Interviewer: The target is an acyl carrier protein from Aurantimonadaceae: MLTSAVDAASAEARAVVGPKVRAAIADILGVAKFEVTDGASLTNDLGADSLDLVEIAIELEGQFDVVLDDETVERAASVKDFVDAVMTCLARRAS

The starting binder is a nanobody, numbered sequentially along its chain: DVQLQASGGGSVQAGGSLRLSCVASQNNVNLNYGGWYRQVPGSQRERVALIRGDRPLYAGSVEGRFTISRDNAKNSIYLQMNNLKPEDSAVYYCRAYISRWYWGQGTQVTVSS

In silico complex, binder last:
């Protein structure tokens, strides 16, 4: 639930970023958009391999003009992990 | 539009080596994001190697045998293929992300047993 101005601003930014990240993941993995939920496991639910994860990272870096840490990309387990990674990079840039 | 030209394919015996080159048509293109893919007729194109900045990543079937590299001064991405096996036979395509993904035309690699 949104409990502060910071939470509300983060929720608004996430409402823009999340759908773009999920759409990129769906397109790269060749799965239906409804399958790409925040909690979905990239490997177990969506069939991603390590090369898919790198391709997703490249797409997101291009779309959002951010740099994702190698370890973050390699260890991404869920769709939410990529959304969170982009959100973190954008928050740092705004600081 | 950027055009990518892949070259360096050919026929070799198992255990041999080939070096593929992918040259971008425009000067001063930053090739931080690129890759090599391959396709056998009747199958989907598979990812072989990707490079993100200076960090390569490989399909398990080629790791230790193939090396991807880039040279921005020459607008090129390379794939050095060593210890080639018959199952490496395919059409190889290069790809680069320059504001969007671009594909190169294929170059045939044929490995005889």

Designer: All structures and binding effects here are computed predictions, not experimental measurements.

Interviewer: Would the binder be expected to bind better or worse after L50Y+L57W?

Designer: Worse, by prediction. Both leucines belong to the binder's CDR2 loop and rest on a target helix, L50 against L51, V54 and E55, and L57 against S50, L51 and V54. With the aromatic replacements, the binder cannot be placed reliably. The rings may be too bulky for this patch, though neither can be blamed individually. The starting design remains the baseline.

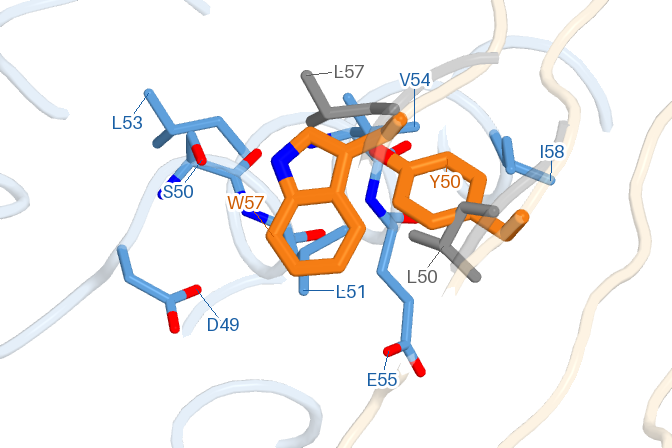
L50Y+L57W laid onto the earlier design's pose, with old side chains gray, new ones orange and target residues, including L51, V54 and E55, blue. Only one of the repeated predictions is pictured each time, with dashes for its possible hydrogen bonds; some don't hold up in repeat predictions, and the text doesn't count them.

Interviewer: Can the G53Y mutant out-bind the baseline in the model?

Designer: Yes, it is predicted to. The binder's G53, in CDR2, has no side chain and no lasting contact with the target. Tyrosine just reaches V67 in a target loop. Covering a little of that nonpolar side chain may help, although so light a touch is only a partial explanation. G53Y joins the baseline.

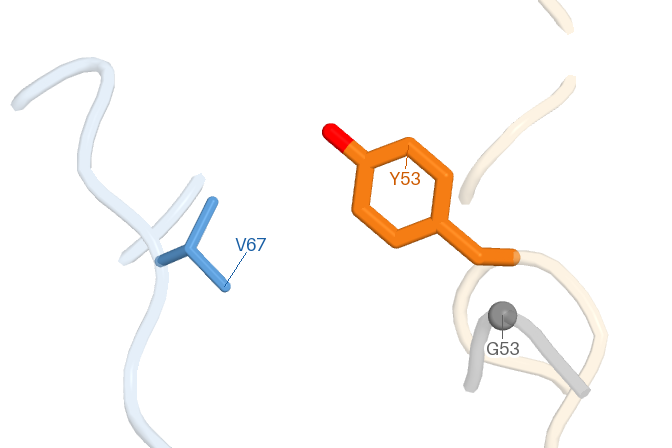
G53Y beside the target's V67.

Interviewer: After Y53V, is the binder predicted to bind more or less avidly?

Designer: Less avidly, it seems. The binder's tyrosine grazes the target's V67, whereas valine leaves the binding position uncertain. Valine is nonpolar but short and branched near the backbone, so it may lack the reach or suit the loop's shape poorly. Tyrosine stays.

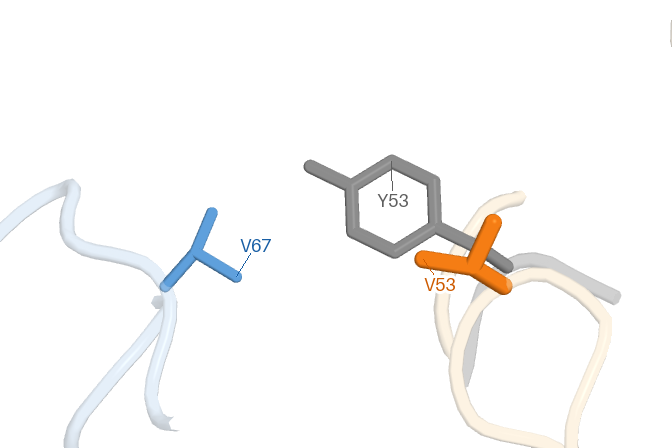
Y53V with the target's V67.

Interviewer: Is the Y97N mutant expected to be worse at binding than the baseline?

Designer: Yes, it is modelled as worse. The binder's Y97, in CDR3, lies against the target's G62. A glycine in a helix leaves an open patch that a flat ring can cover. The small, polar asparagine probably cannot do that, and no dependable complex emerges, so Y97 is kept.

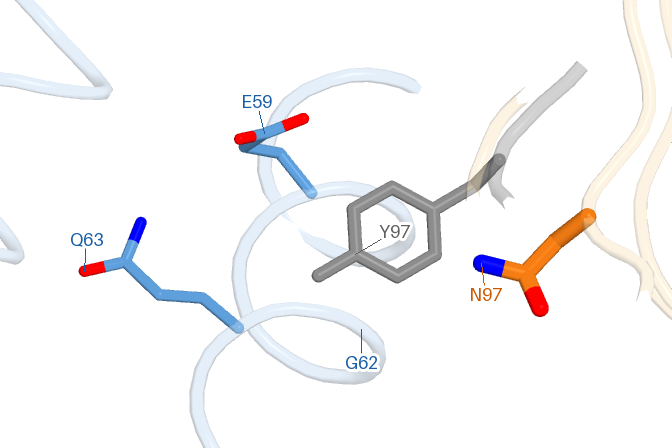
Y97N near the target's E59, G62 and Q63.

Interviewer: True or false: compared with the baseline, L50R+Y97P changes predicted binding very little.

Designer: False; predicted binding deteriorates sharply. The binder gives up both the leucine against the target's L51, V54 and E55 and the ring over the target's G62, and its placement becomes unclear. Arginine brings charge to a partly oily patch, while proline constrains the CDR3 backbone. Either could be responsible, and neither is kept.

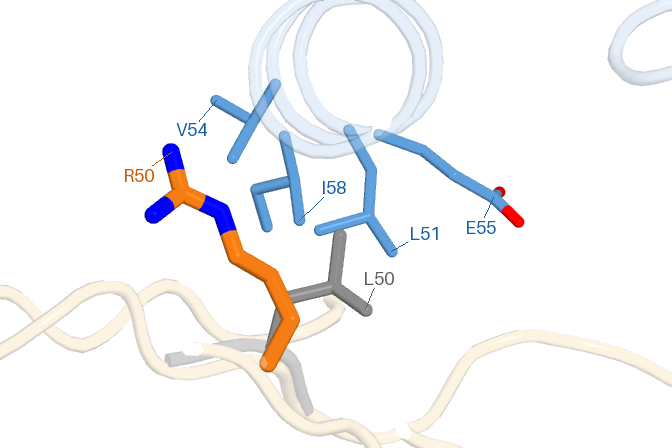
L50R from the L50R+Y97P mutant, laid onto the earlier design's pose by the target's L51, V54, E55 and I58.

Interviewer: Would R52K make the modelled binding better or worse?

Designer: Much worse, apparently. The binder's R52, in CDR2, leans on the target's I58, forms salt bridges with E61 and D70, and hydrogen-bonds to the backbone of L68. Lysine keeps the charge, yet yields no trustworthy binding position. Arginine's broad, flat tip can donate hydrogen bonds to several partners at once, which lysine's compact amine probably does less well. Arginine stays.

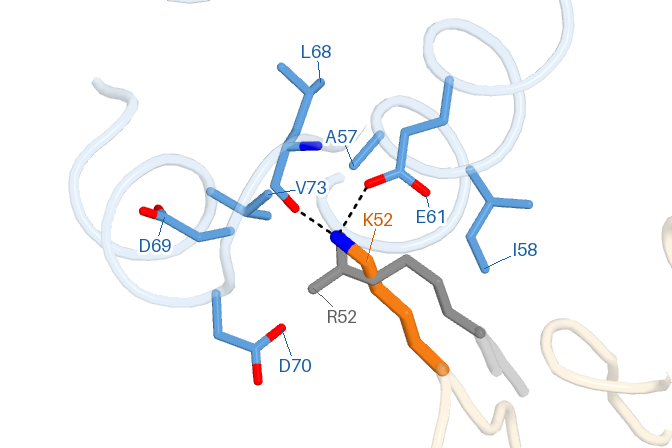
R52K among the target's I58, E61, L68 and D70.

Interviewer: Can the Y58A mutant beat the baseline's predicted binding?

Designer: Yes, the model says it can. The binder's Y58, in CDR2, has no consistent contact with the target, and alanine only brushes the target's L51. That hardly explains the gain. Removing the ring may let nearby binder residues settle differently, but this is conjecture. The baseline now carries G53Y+Y58A.

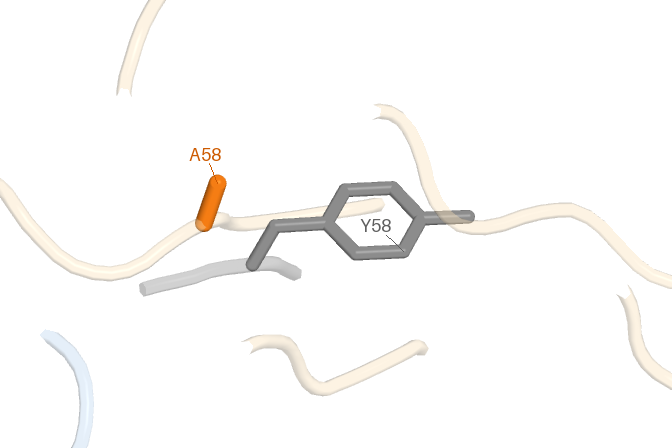
Y58A, with no target residue near enough to draw.

Interviewer: With R52Y+L57N, should we expect more or less avid binding?

Designer: Far less avid, the prediction suggests. In this baseline, the binder's R52 lies along the target's V54 and I58 while holding E61, D70 and the L68 backbone. The binder's L57 rests on the target's S50 and L51. Tyrosine removes the positive charge, asparagine removes a nonpolar surface, and the model finds no convincing arrangement. Both losses could matter, and the pair is dropped.

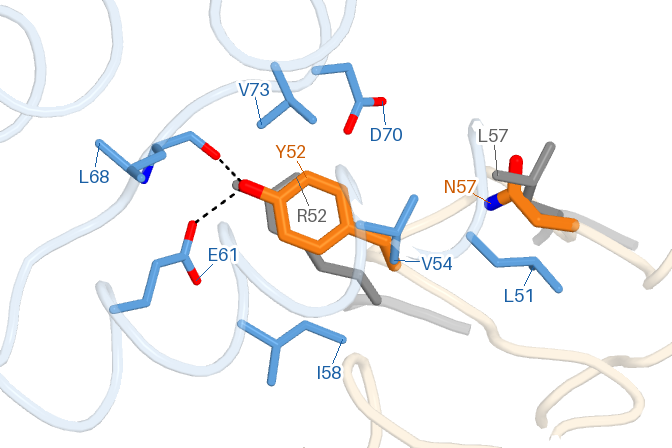
R52Y+L57N with target residues including L51, V54, I58, E61 and D70.

Interviewer: Is Y33F a worse binder than the baseline, by prediction?

Designer: Yes, it is computed to be worse. The binder's Y33, in CDR1, presses against the target's I58 and E61 and hydrogen-bonds to E61. Phenylalanine preserves the packing but has no hydroxyl to make that bond. Since nothing else in the side chain differs, the hydroxyl seems to be worth keeping, and Y33 stays.

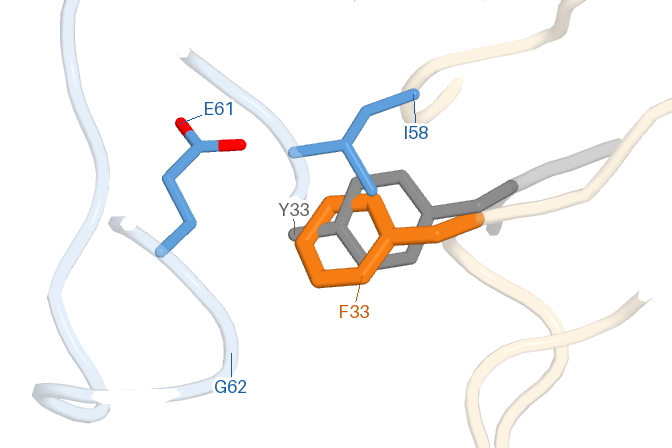
Y33F against the target's I58, E61 and G62.

Interviewer: True or false: on the present baseline, which includes Y58A, R52K makes little difference to modelled binding.

Designer: False; modelled binding drops steeply. This time the binder's lysine can be placed, and it retains the salt bridges to the target's E61 and D70 and the bond to the L68 backbone. Its packing shifts from the target's V54 and I58 to I58 and E61. Such similar contacts don't account for so large a loss, though arginine's hydrogen-bond geometry may fit better. R52 is retained.

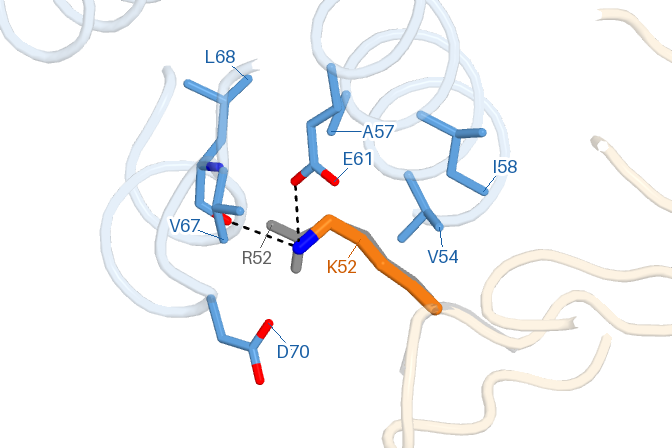
R52K with the target's V54, I58, E61, L68 and D70.

Interviewer: Would predicted binding be better or worse after R52H+Y53H?

Designer: Far worse, according to the model. The binder's H52 touches the target's V54 and E61 and hydrogen-bonds to E61, D70 and the L68 backbone, but arginine's salt bridges and I58 contact are gone. The binder's H53 trades tyrosine's light touch on the target's E61 and V67 for a hydrogen bond to E61.

Elsewhere, the binder's R47 gains packing against the target's E55, but its R55 loses a salt bridge to D70 and its L57 leaves the target's L51. Mostly neutral histidines probably serve this acidic patch poorly, although their effects cannot be separated. The baseline stands.

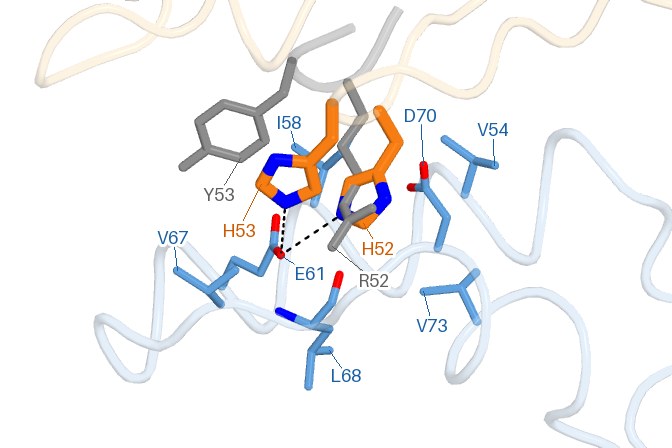
R52H+Y53H near the target's V54, E61, V67, L68 and D70.

Interviewer: Can the I51K mutant be expected to out-bind the baseline?

Designer: No, it falls far short in the prediction. At binder position 51, in CDR2, isoleucine and lysine alike only skim the target's I58. The binder's R55 gains a salt bridge to the target's E74, while its R47 loses a hydrogen bond to the target's L51 backbone. These shifts explain little. This isoleucine usually points into a nanobody's core, where a charge could disturb the loop's support. I51 stays.

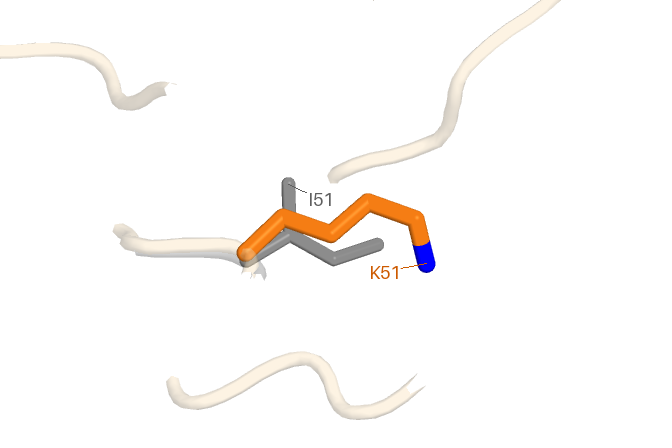
I51K, with no target residue close enough to be shown.

Interviewer: After R52E, does the modelled binder hold the target more or less avidly?

Designer: Much less avidly, it appears. The binder's arginine pairs with the target's E61 and D70 and donates a hydrogen bond to the L68 backbone. Glutamate would put a negative charge among those acids and cannot donate that bond, so repulsion is a likely cause. No credible pose is found, and the baseline is unchanged.

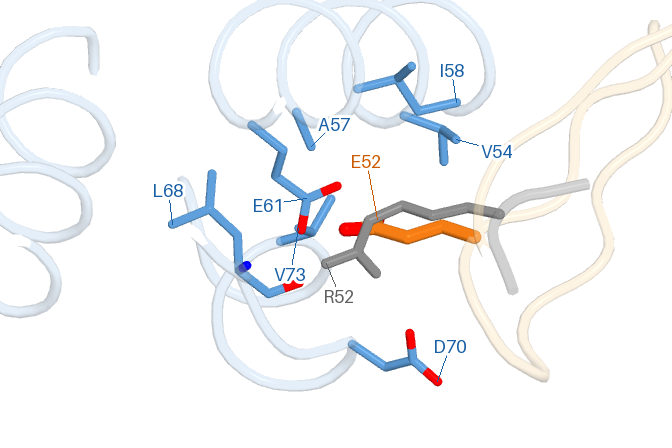
R52E among the target's I58, E61, L68 and D70.

Interviewer: Is the R55K+R95S mutant predicted to bind worse than the baseline?

Designer: No, it is predicted to bind better. At binder position 55, in CDR2, lysine keeps arginine's packing and salt bridge with the target's D70. The binder's R95, in CDR3, forms a salt bridge with the target's E55 in the starting design but hardly reaches it in this baseline, and serine makes no regular contact. Little is given up, then, but the contacts don't reveal the source of the gain, and neither substitution can claim it alone. Both enter the baseline.

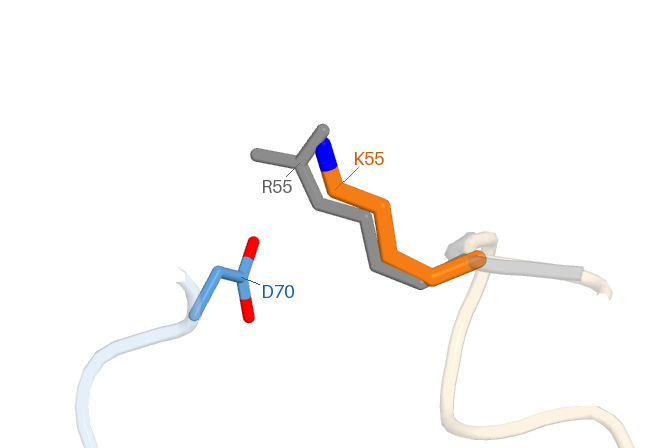
R55K from the R55K+R95S mutant, beside the target's D70.

Interviewer: True or false: Y33N leaves the expected binding much as it is.

Designer: False; expected binding weakens. The binder's asparagine still touches the target's I58 but loses tyrosine's packing and hydrogen bond with E61, probably because it is too short. The binder's R52 picks up contact with the target's A57, and its Y97 with E59, but these apparently don't compensate. Tyrosine remains.

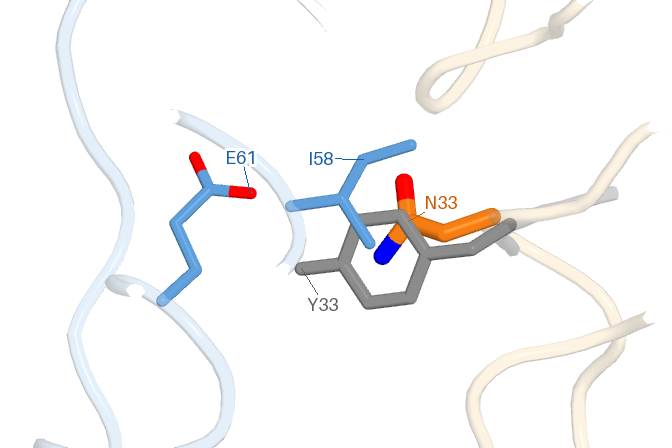
Y33N with the target's I58 and E61.

Interviewer: Would the binder fare better or worse in the model after G34A?

Designer: Neither; predicted binding is similar. Binder position 34, in CDR1, has no steady hold on the target as glycine or alanine. Around it, the binder's Y37 gains a hydrogen bond to the target's E55, its R47 packs against E55, and its R52 meets V54. Meanwhile, the binder's R47 lets go of the target's D49 and L51 backbone and stops packing against D52. The changes may cancel out, and the baseline keeps glycine.

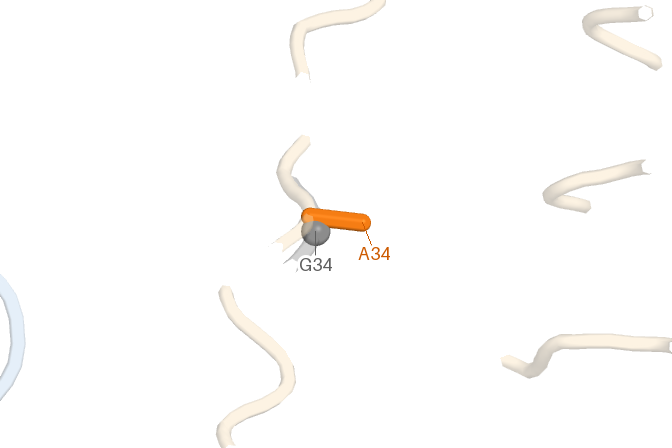
G34A, with no target residue within drawing range.

Interviewer: Can Y33Q outdo the baseline in computed binding?

Designer: No, it is computed to fall short. The binder's glutamine keeps the contact with the target's I58 and the hydrogen bond to E61, but no longer packs against E61. The binder's R52 gains contact with the target's V54, and its K55 switches from D70 to E74. The hydrogen bond alone seems insufficient without the rigid ring, so Y33 stays.

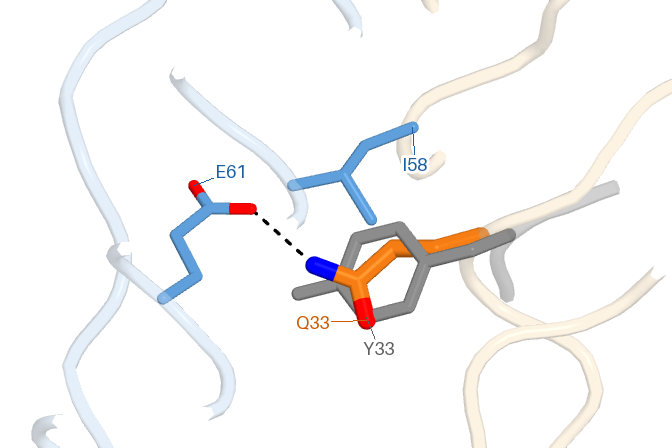
Y33Q beside the target's I58 and E61.

Interviewer: After P56S, is binding expected to be more or less avid?

Designer: Less avid, going by the prediction. Neither proline nor serine at this CDR2 position of the binder stays in contact with the target, so the contacts offer no explanation. Proline may stiffen the stretch that presents the binder's K55 and L57. It is retained.

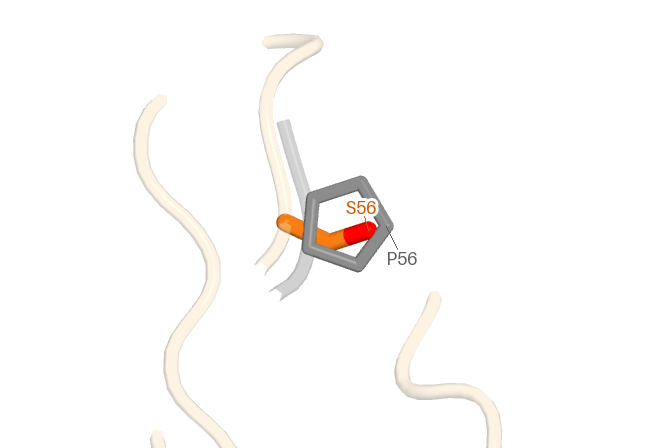
P56S, with no target residue near enough to appear.

Interviewer: Is the Y33T mutant worse than the baseline in predicted binding?

Designer: Yes, it is predicted to be much worse. The binder's threonine touches the target's I58, but its hydroxyl sits close to the backbone and the contacts with E61 disappear. The binder's R47 also loses the target's D49 and L51 backbone, and its K55 swaps D70 for E74. A short, branched side chain may unsettle the wider interface as well as lose the ring's contacts. Tyrosine is kept.

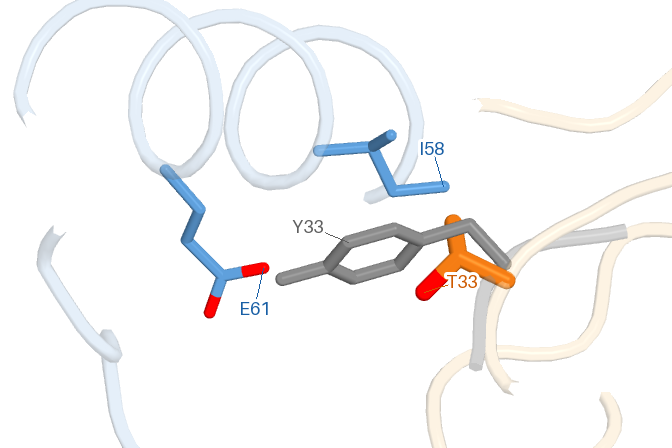
Y33T near the target's I58 and E61.

Interviewer: Which design comes out best overall?

Designer: The one carrying G53Y+R55K+Y58A+R95S. It is predicted to bind far better than the starting design, with moderate confidence in the modelled interface.

Its sequence is: DVQLQASGGGSVQAGGSLRLSCVASQNNVNLNYGGWYRQVPGSQRERVALIRYDKPLAAGSVEGRFTISRDNAKNSIYLQMNNLKPEDSAVYYCSAYISRWYWGQGTQVTVSS

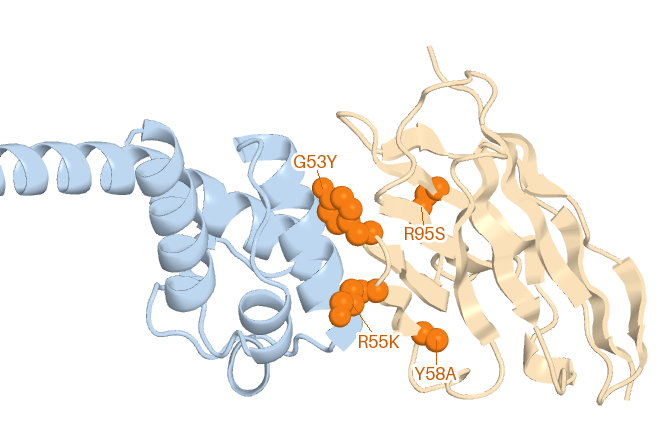
The whole final complex, with the target pale blue, the binder pale orange and side chains that differ from the start as orange spheres.

Interviewer: What does this target want from a binder?

Designer: The predictions favor nonpolar cover for the target's L51, V54, I58 and G62, with positive charges meeting the surrounding acids. On the binder, position 52 wants arginine, which links the target's E61, D70 and L68 backbone. Position 33 wants tyrosine, apparently for both its ring and its hydroxyl. The binder's Y97 covers the target's I58 and G62, and its leucines at 50 and 57 flank the target's L51, though those leucines are only changed in combination with other substitutions.

The binder's K55 pairs with the target's D70. Its framework R47 engages the target's D49, D52 and E55, and its W101 rests on I58, but neither of these is substituted, so their value is inferred from contacts. At the binder's edges, the predictions favor tyrosine at 53, alanine at 58, and serine at 95 alongside K55.

They argue against replacing the binder's R52, even with lysine, shrinking Y33, Y53 or Y97, or enlarging both leucines together. They also discourage lysine at binder position 51 and serine at 56, where the original residues appear to matter despite having little or no contact with the target.